# Mutating a minibinder against an N-acetyltransferase domain

The target is an N-acetyltransferase domain-containing protein from Phycisphaerae.

Target sequence: MKPIVVTAEDCYALRSTVLRPNQPKENWTFDTDSDKRALHMALQDDNDDIVAVVSILPETHVDCEGCPWRLRSMAVREDLHGDGLGSMLITAVLGKLNEGVWCTARKHVEGFYLKHGFNTVGKEFMMNNMPHVRMMKLFTPSQNDDA

Starting binder: QRVRDRDVATVTLQPDPDRPDAYVGYVYSPRAERVAYDIDALPYELRFRREGDRLVLESVSEGGIPVDLARFQNVRLLRVNADGSLEAEIEIVR

Predicted complex (target, then binder):
């Protein structure tokens, strides 16, 4: 698996099939997708197929100070769940950031983000009639990076 | 095929305040449970009518878009909670 920088359009197949199946395009595309500051990343397999995607968008949240970036639309191809690809991709995208990042996570995946250095912000809340949490990770320069 | 074709889910159903025998519940698809990591995955909204010990599925939507009811099978009422909510089991077919 190889992490690569991609376009928003390269993310559309997994957004539409994994996150928002049977939804019109406006429900899985974002106004900030085409912003020059946006970062879209994917994992490629040995056949150059995209198997996981994530987007980092220039969006802020009032409760997430120091986080000019929003992480959203993170998905792994359905047949590859449980293979650590989500962890591989989020590690790669966080390695490209030099400022804080926030997300809105479904409550049952809070542990994934906690494992990758995010912290929960505030109390859980209902969105889409399901529990969600706001999460953020501040940038911490590391002297131990393998870079 | 690497993806399971059927999953069994347990869902909590809340009474509809406007209709005495109507209930609504929310459940993520099996796909969303396994491979979706953020807010962008949507749950199914399931609407039922209760007839004694039976639950009759009346509609399913995802993000306000109707979903084929044939994908939702073998609905079973498991228990009635003290607060009036129900626990039900349902099979979801890909």
């Amino acid at each position: 698996m190889k992490p690569i920088v991609v376009t928003a359009e390269d993310c559309y197949a997994l957004r539409s099939t994994v996150l928002r199946p049977n939804q019109p395009k406006e429900n899985w595309t974002f106004d900030t997708d085409s912003d020059k500051r946006a970062l879209h990343m994917a994992l490629q397999d040995d056949n150059d197929d995209i198997v996981a995607v994530v987007s980092i968008l220039p969006e802020t949240h009032v409760d997430c100070e120091g986080c000019p970036w929003r992480l959203r639309s993170m998905a792994v191809r359905e047949d590859l769940h449980g293979d650590g690809l989500g962890s591989m991709l989020i590690t790669a995208v966080l390695g490209k950031l030099n400022e804080g990042v926030w997300c809105t996570a479904r409550k049952h995946v809070e542990g994934f983000y906690l494992k990758h250095g995010f912290n929960t912000v505030g109390k859980e809340f209902m969105m889409n009639n399901m529990p969600h949490v706001r999460m953020m990770k501040l940038f911490t320069p590391s002297q131990n990076d393998d870079a | 095929q690497r993806v399971r074709d059927r999953d069994v889910a347990t869902v909590t159903l809340q009474p509809d305040p406007d209709r005495p025998d109507a209930y609504v519940g929310y459940v993520y698809s099996p796909r969303a449970e396994r491979v979706a990591y953020d807010i962008d995955a949507l749950p199914y909204e399931l609407r039922f009518r209760r007839e004694g010990d039976r639950l009759v599925l009346e509609s399913v939507s995802e993000g306000g878009i109707p979903v084929d009811l044939a994908r939702f099978q073998n609905v079973r009422l498991l228990r009635v909670n003290a607060d009036g909510s129900l626990e039900a089991e349902i099979e979801i077919v890909r």

Every structure and every change in binding described here is a computational prediction, not a measurement.

## 1. V3R

Val3 sits in a binder loop and makes no lasting contact with the target. What does arginine do here?

Prediction: Computed binding is essentially unchanged, and the starting binder remains the parent. Arg3 finds no steady partner either, probably because it lies away from the interface.

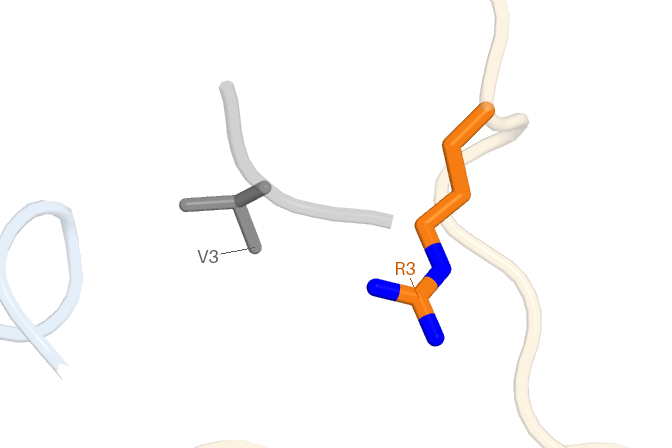
V3R, with the old binder overlaid on the new pose, the old side chain gray and the new one orange; target residues, blue in other close-ups, are too distant to appear. Each close-up shows one of several predicted models, with close polar atoms joined by dashes; the text goes by what most predictions agree on, which may be fewer bonds.

## 2. Y37T

The binder's loop residue Tyr37 rests against target Met74 and Phe112, while its backbone hydrogen-bonds to Met74 and Tyr113. How does threonine compare?

Prediction: The design is predicted to bind more weakly, so Tyr37 stays. No reliable bound structure emerges, but threonine is probably too small to cover the hydrophobic surface that the ring reaches.

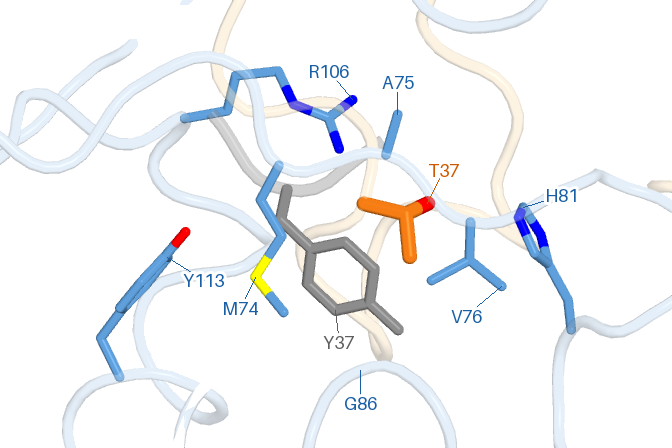
Y37T among target Met74, Val76, Arg106 and Tyr113.

## 3. Y37P

The same tyrosine engages target Met74 through both side chain and backbone. What happens with proline?

Prediction: Computed binding goes down sharply, and the parent is retained. The binder's placement is uncertain. Proline has neither an aromatic ring nor a backbone NH, and it may also bend the loop away from its partners.

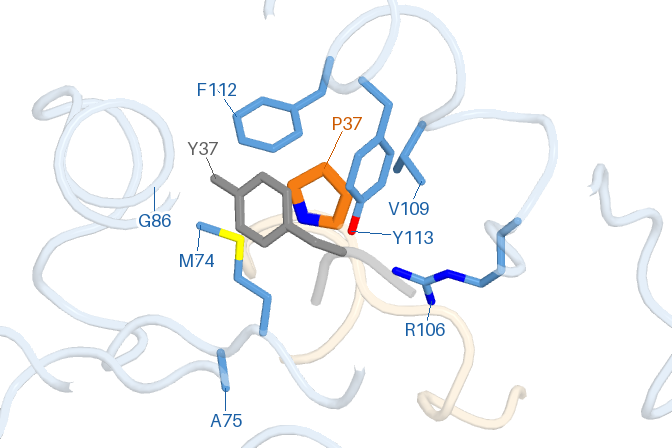
Y37P with target Met74, Arg106, Phe112 and Tyr113.

## 4. L42K

Further along this binder loop, Leu42 leans on target Arg20. What follows from a mutation to lysine?

Prediction: Weaker binding is expected, and leucine is kept. The new contacts cannot be assigned with confidence, though a positive charge beside the target's arginine would plausibly be repelled.

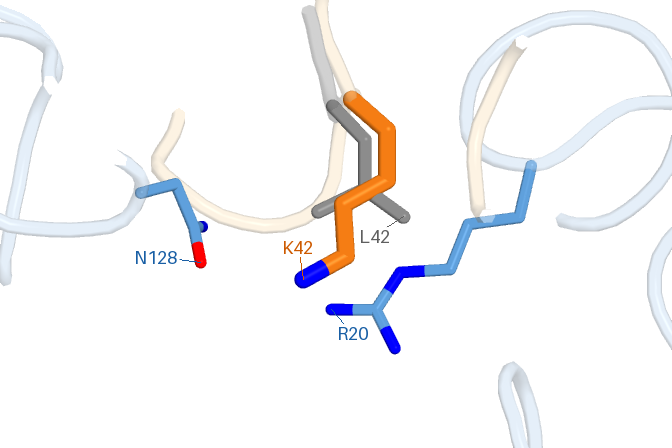
L42K near target Arg20 and Asn128.

## 5. D40W

Asp40, in the same binder loop, forms salt bridges with target Arg20 and Arg72 and hydrogen-bonds to Ser73. How does tryptophan fare?

Prediction: This design is predicted to bind far more weakly and is set aside. It has no dependable pose. The likely cost is the loss of a negative charge between the arginines, perhaps compounded by crowding.

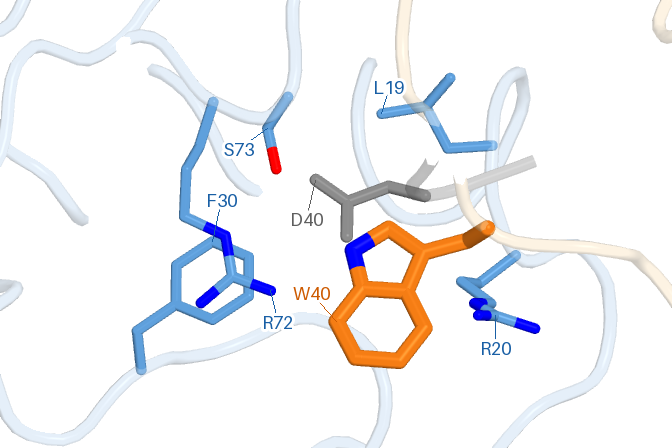
D40W with target Arg20, Phe30, Arg72 and Ser73.

## 6. A32N

Ala32, in the binder's first helix, hydrogen-bonds through its backbone to target Arg106. What is the effect of asparagine?

Prediction: Computed binding falls steeply, so alanine remains. The complex is too uncertain to interpret. A backbone bond does not itself require alanine, which suggests that a larger, polar side chain fits poorly or disturbs the helix.

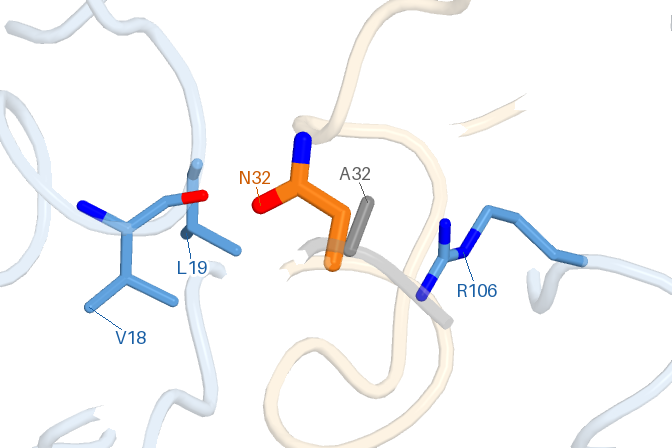
A32N beside target Val18, Leu19 and Arg106.

## 7. V35G

In that helix, the binder's Val35 touches target Val18, Val76, Glu78 and His81, and shares a backbone hydrogen bond with Val76. What happens when it becomes glycine?

Prediction: The design is predicted to bind more tightly and becomes the parent. Gly35 keeps only the backbone bond. Elsewhere, binder Arg34, Asp40 and Ala41 gain packing against target Glu78, Arg72 and Leu19, respectively, while binder Pro43 leaves target Asn128. Removing the side chain may let its neighbours settle closer to the target.

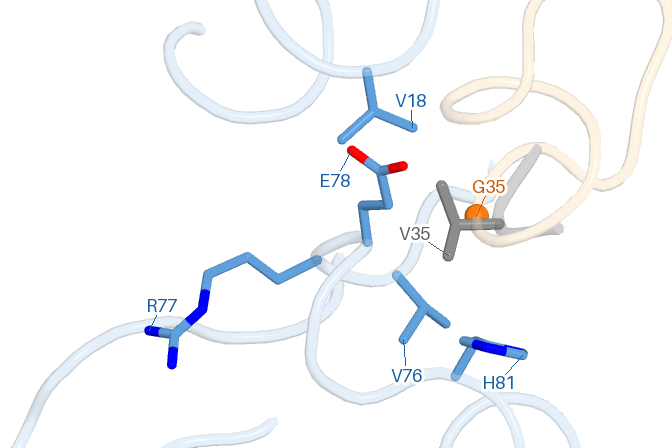
V35G with target Val18, Val76, Glu78 and His81.

## 8. R31V

The binder's helical Arg31 lies against target Val18 and Pro21, hydrogen-bonds to the Val18 backbone, and uses its own backbone to bond with target Glu78. How does valine change things?

Prediction: Computed binding goes up, making R31V/V35G the parent. Val31 nestles against target Val18 and Glu78. Binder Glu33 gains a salt bridge to target Arg106, and binder Tyr37 switches a backbone bond from target Met74 to Arg106. A compact hydrophobic group may suit the Val18 surface, although these and other shifts could also contribute.

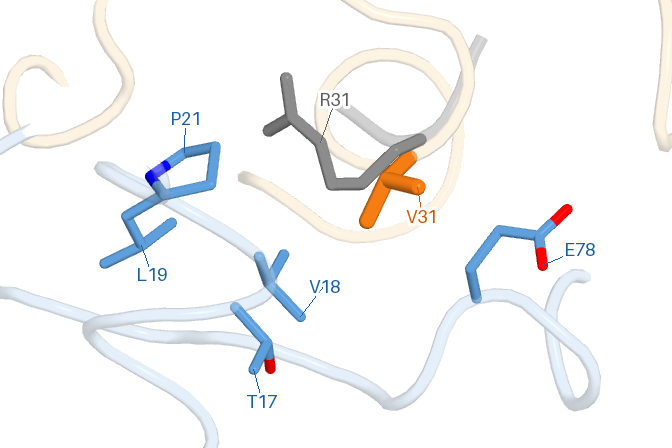
R31V alongside target Val18, Pro21 and Glu78.

## 9. A32D

In this parent, the backbone of binder Ala32 still bonds to target Arg106. What does aspartate do?

Prediction: Much weaker binding is predicted, and the mutation is dropped. No trustworthy pose shows the acid pairing with the arginine. As with asparagine, the added size and polarity probably do not fit.

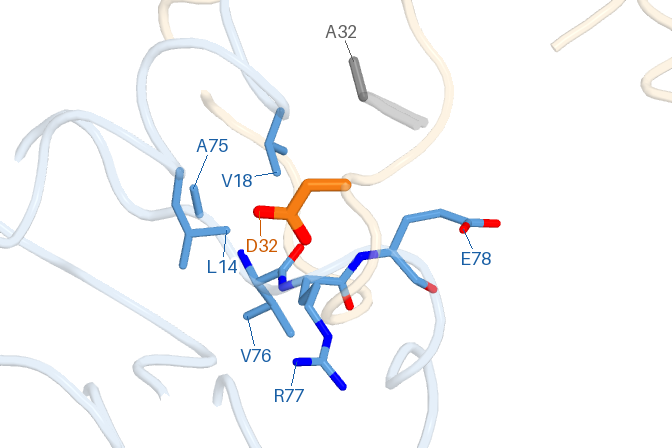
A32D overlaid on the parent's pose, with target Val18, Ala75, Val76 and Glu78.

## 10. E62P

Glu62, in another binder loop, lies along target Arg20, Pro21 and Asn22 and hydrogen-bonds to Asn22 and Gln23. What comes of placing proline here?

Prediction: Computed binding drops a long way, so Glu62 is retained. The binding geometry is unresolved, but proline cannot reproduce glutamate's side-chain hydrogen bonds and may reshape the loop.

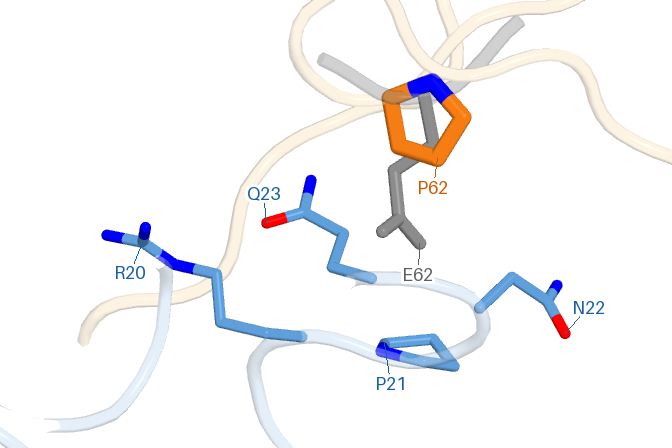
E62P with target Arg20, Pro21, Asn22 and Gln23.

## 11. D40H

The binder's Asp40 still pairs with target Arg20 and Arg72 and bonds to Ser73. How does histidine compare?

Prediction: The design is predicted to bind much more weakly, leaving the parent in place. His40 touches target Phe30 and Arg72, hydrogen-bonds to Arg72 and keeps the backbone bond to Arg20. The salt bridges and Ser73 bonds disappear, and the new contacts apparently cannot make up for them.

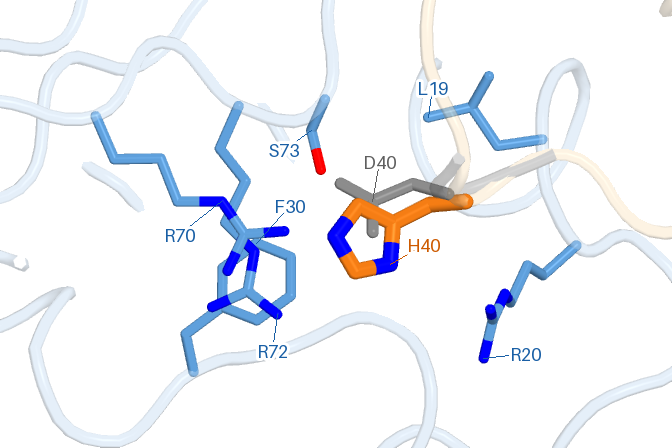
D40H among target Arg20, Phe30, Arg72 and Ser73.

## 12. E62Q

Binder Glu62 contacts the target loop from Arg20 to Gln23. What happens when its acid becomes the amide of glutamine?

Prediction: Computed binding goes down markedly, and glutamate stays. Gln62 retains only contact with target Pro21 and a backbone bond to Gln23. Since the two side chains are similar in size, the hydrogen-bond network seems to depend on the carboxylate.

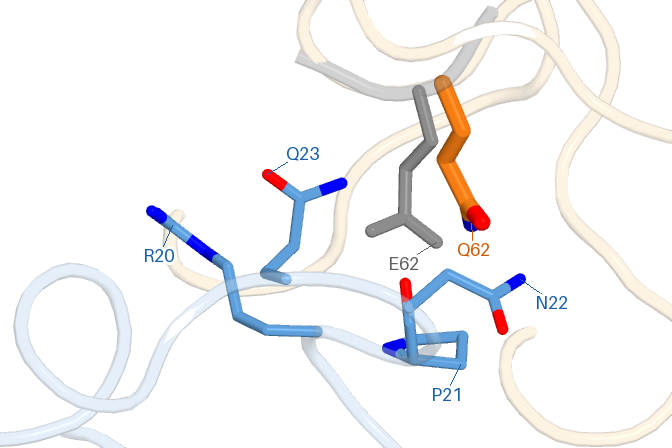
E62Q beside target Arg20, Pro21, Asn22 and Gln23.

## 13. D40N

Binder Asp40 sits among target Arg20, Arg72 and Ser73. What is the result with asparagine?

Prediction: The design is expected to bind far more weakly and is not carried forward. It cannot be placed reliably on the target. Asparagine nearly matches aspartate in shape but is neutral, which points to charge as the key property.

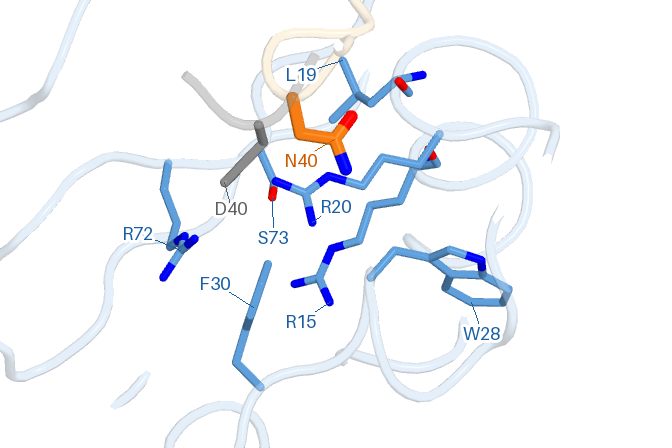
D40N overlaid on the parent's pose, with target Arg20, Phe30, Arg72 and Ser73.

## 14. D40L

What if leucine replaces binder Asp40, the partner of target Arg20, Arg72 and Ser73?

Prediction: There is a large fall in computed binding, and aspartate is kept. No convincing complex is modelled. Leucine's side chain can form neither salt bridges nor hydrogen bonds, so it probably leaves this polar site unsatisfied.

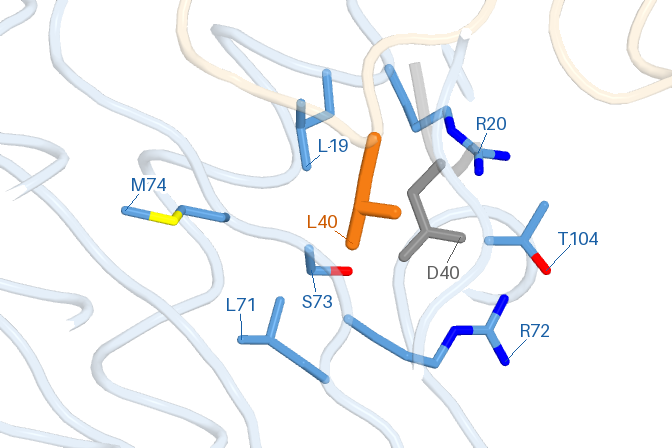
D40L with target Leu19, Arg20, Arg72 and Ser73.

## 15. Y37F

Binder Tyr37 now sits against target Met74, Val76, Phe112 and Tyr113, and its backbone bonds to Arg106 and Tyr113. How does phenylalanine fare?

Prediction: Tighter binding is predicted, and R31V/V35G/Y37F becomes the parent. Phe37 keeps all these contacts, while binder Ile39 loses a backbone bond to target Asn128 and binder Asp40 loses its salt bridge to target Arg20. The contacts alone do not explain the gain. Possibly this largely hydrophobic pocket prefers a ring with no hydroxyl to bury.

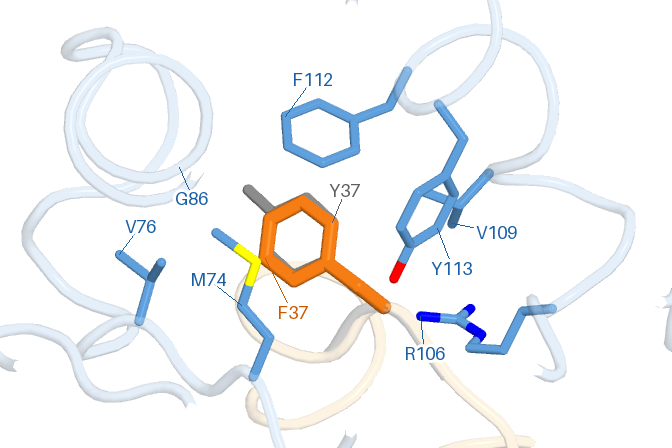
Y37F among target Met74, Val76, Phe112 and Tyr113.

## 16. R94E

Arg94, at the binder's C-terminus, forms a salt bridge with target Glu78. What does reversing its charge do?

Prediction: Computed binding stays about level, and the parent is unchanged. Glu94 has no stable partner, and binder Arg34 loses its packing against target Glu78. A salt bridge at a presumably mobile chain end may be worth little.

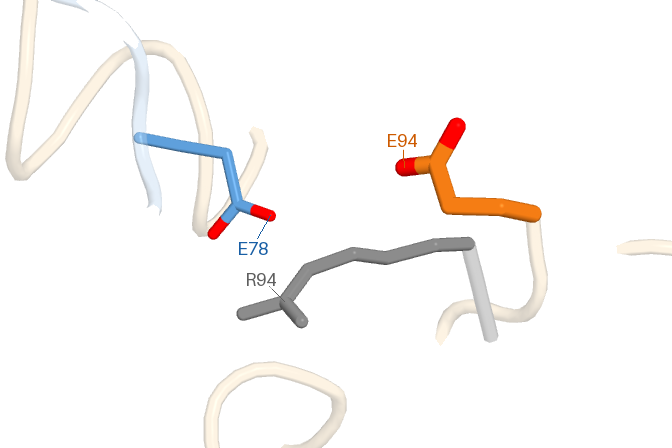
R94E with target Glu78.

## 17. A32D

With Phe37 in the parent, binder Ala32 keeps its backbone bond to target Arg106. How does aspartate behave in this background?

Prediction: Once more the design is predicted to bind far more weakly, with no well-defined pose, and Ala32 stays. The apparent need for a small, nonpolar residue holds in both backgrounds.

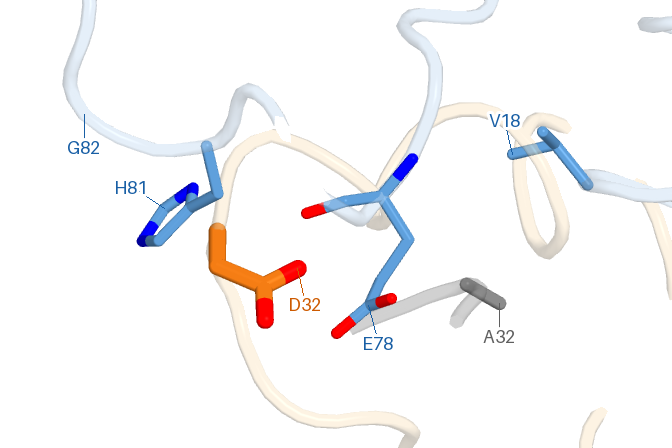
A32D overlaid on the parent's pose, with target Val18, Glu78, His81 and Gly82.

## 18. R71Y

The binder's loop residue Arg71 only grazes target Asn22. What happens with tyrosine?

Prediction: Computed binding goes down steeply, so arginine is retained. Tyr71 makes no persistent contact, and binder Arg34 loses its salt bridge to target Glu78. The local contacts do not account for so large an effect.

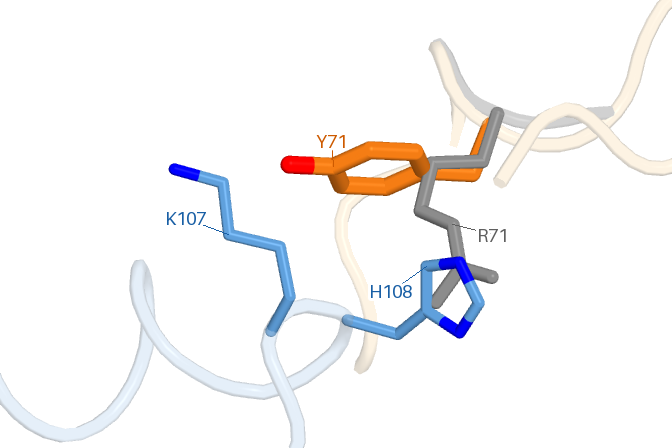
R71Y, with the old binder overlaid on the new pose, near target Lys107 and His108.

## What this target wants from a binder

The best design is R31V/V35G/Y37F, which has a confidently modelled interface and is predicted to bind far more tightly than the starting binder.

Final sequence: QRVRDRDVATVTLQPDPDRPDAYVGYVYSPVAERGAFDIDALPYELRFRREGDRLVLESVSEGGIPVDLARFQNVRLLRVNADGSLEAEIEIVR

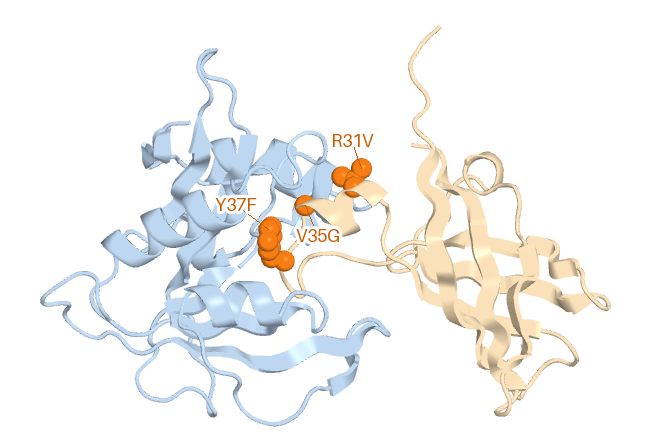
The final complex, with the target pale blue, the binder pale orange and the R31V/V35G/Y37F mutations marked by orange spheres.

The modelled interface rests on the binder's first helix, the loop after it and Glu62. In the helix, the predictions favor compact residues: valine at 31 against target Val18, alanine at 32, and glycine at 35, whose backbone pairs with target Val76. In the following loop they favor an aromatic ring at 37, preferably phenylalanine, for the pocket around target Met74 and Phe112. They also favor carboxylates at two sites: binder Asp40 for target Arg72 and Ser73, and binder Glu62 for target Asn22 and Gln23.

The predictions argue against replacing either acid, even with its amide, and against asparagine or aspartate at 32, threonine or proline at 37, lysine at 42 and tyrosine at 71. Binder positions 3 and 94 appear indifferent to the mutations tried.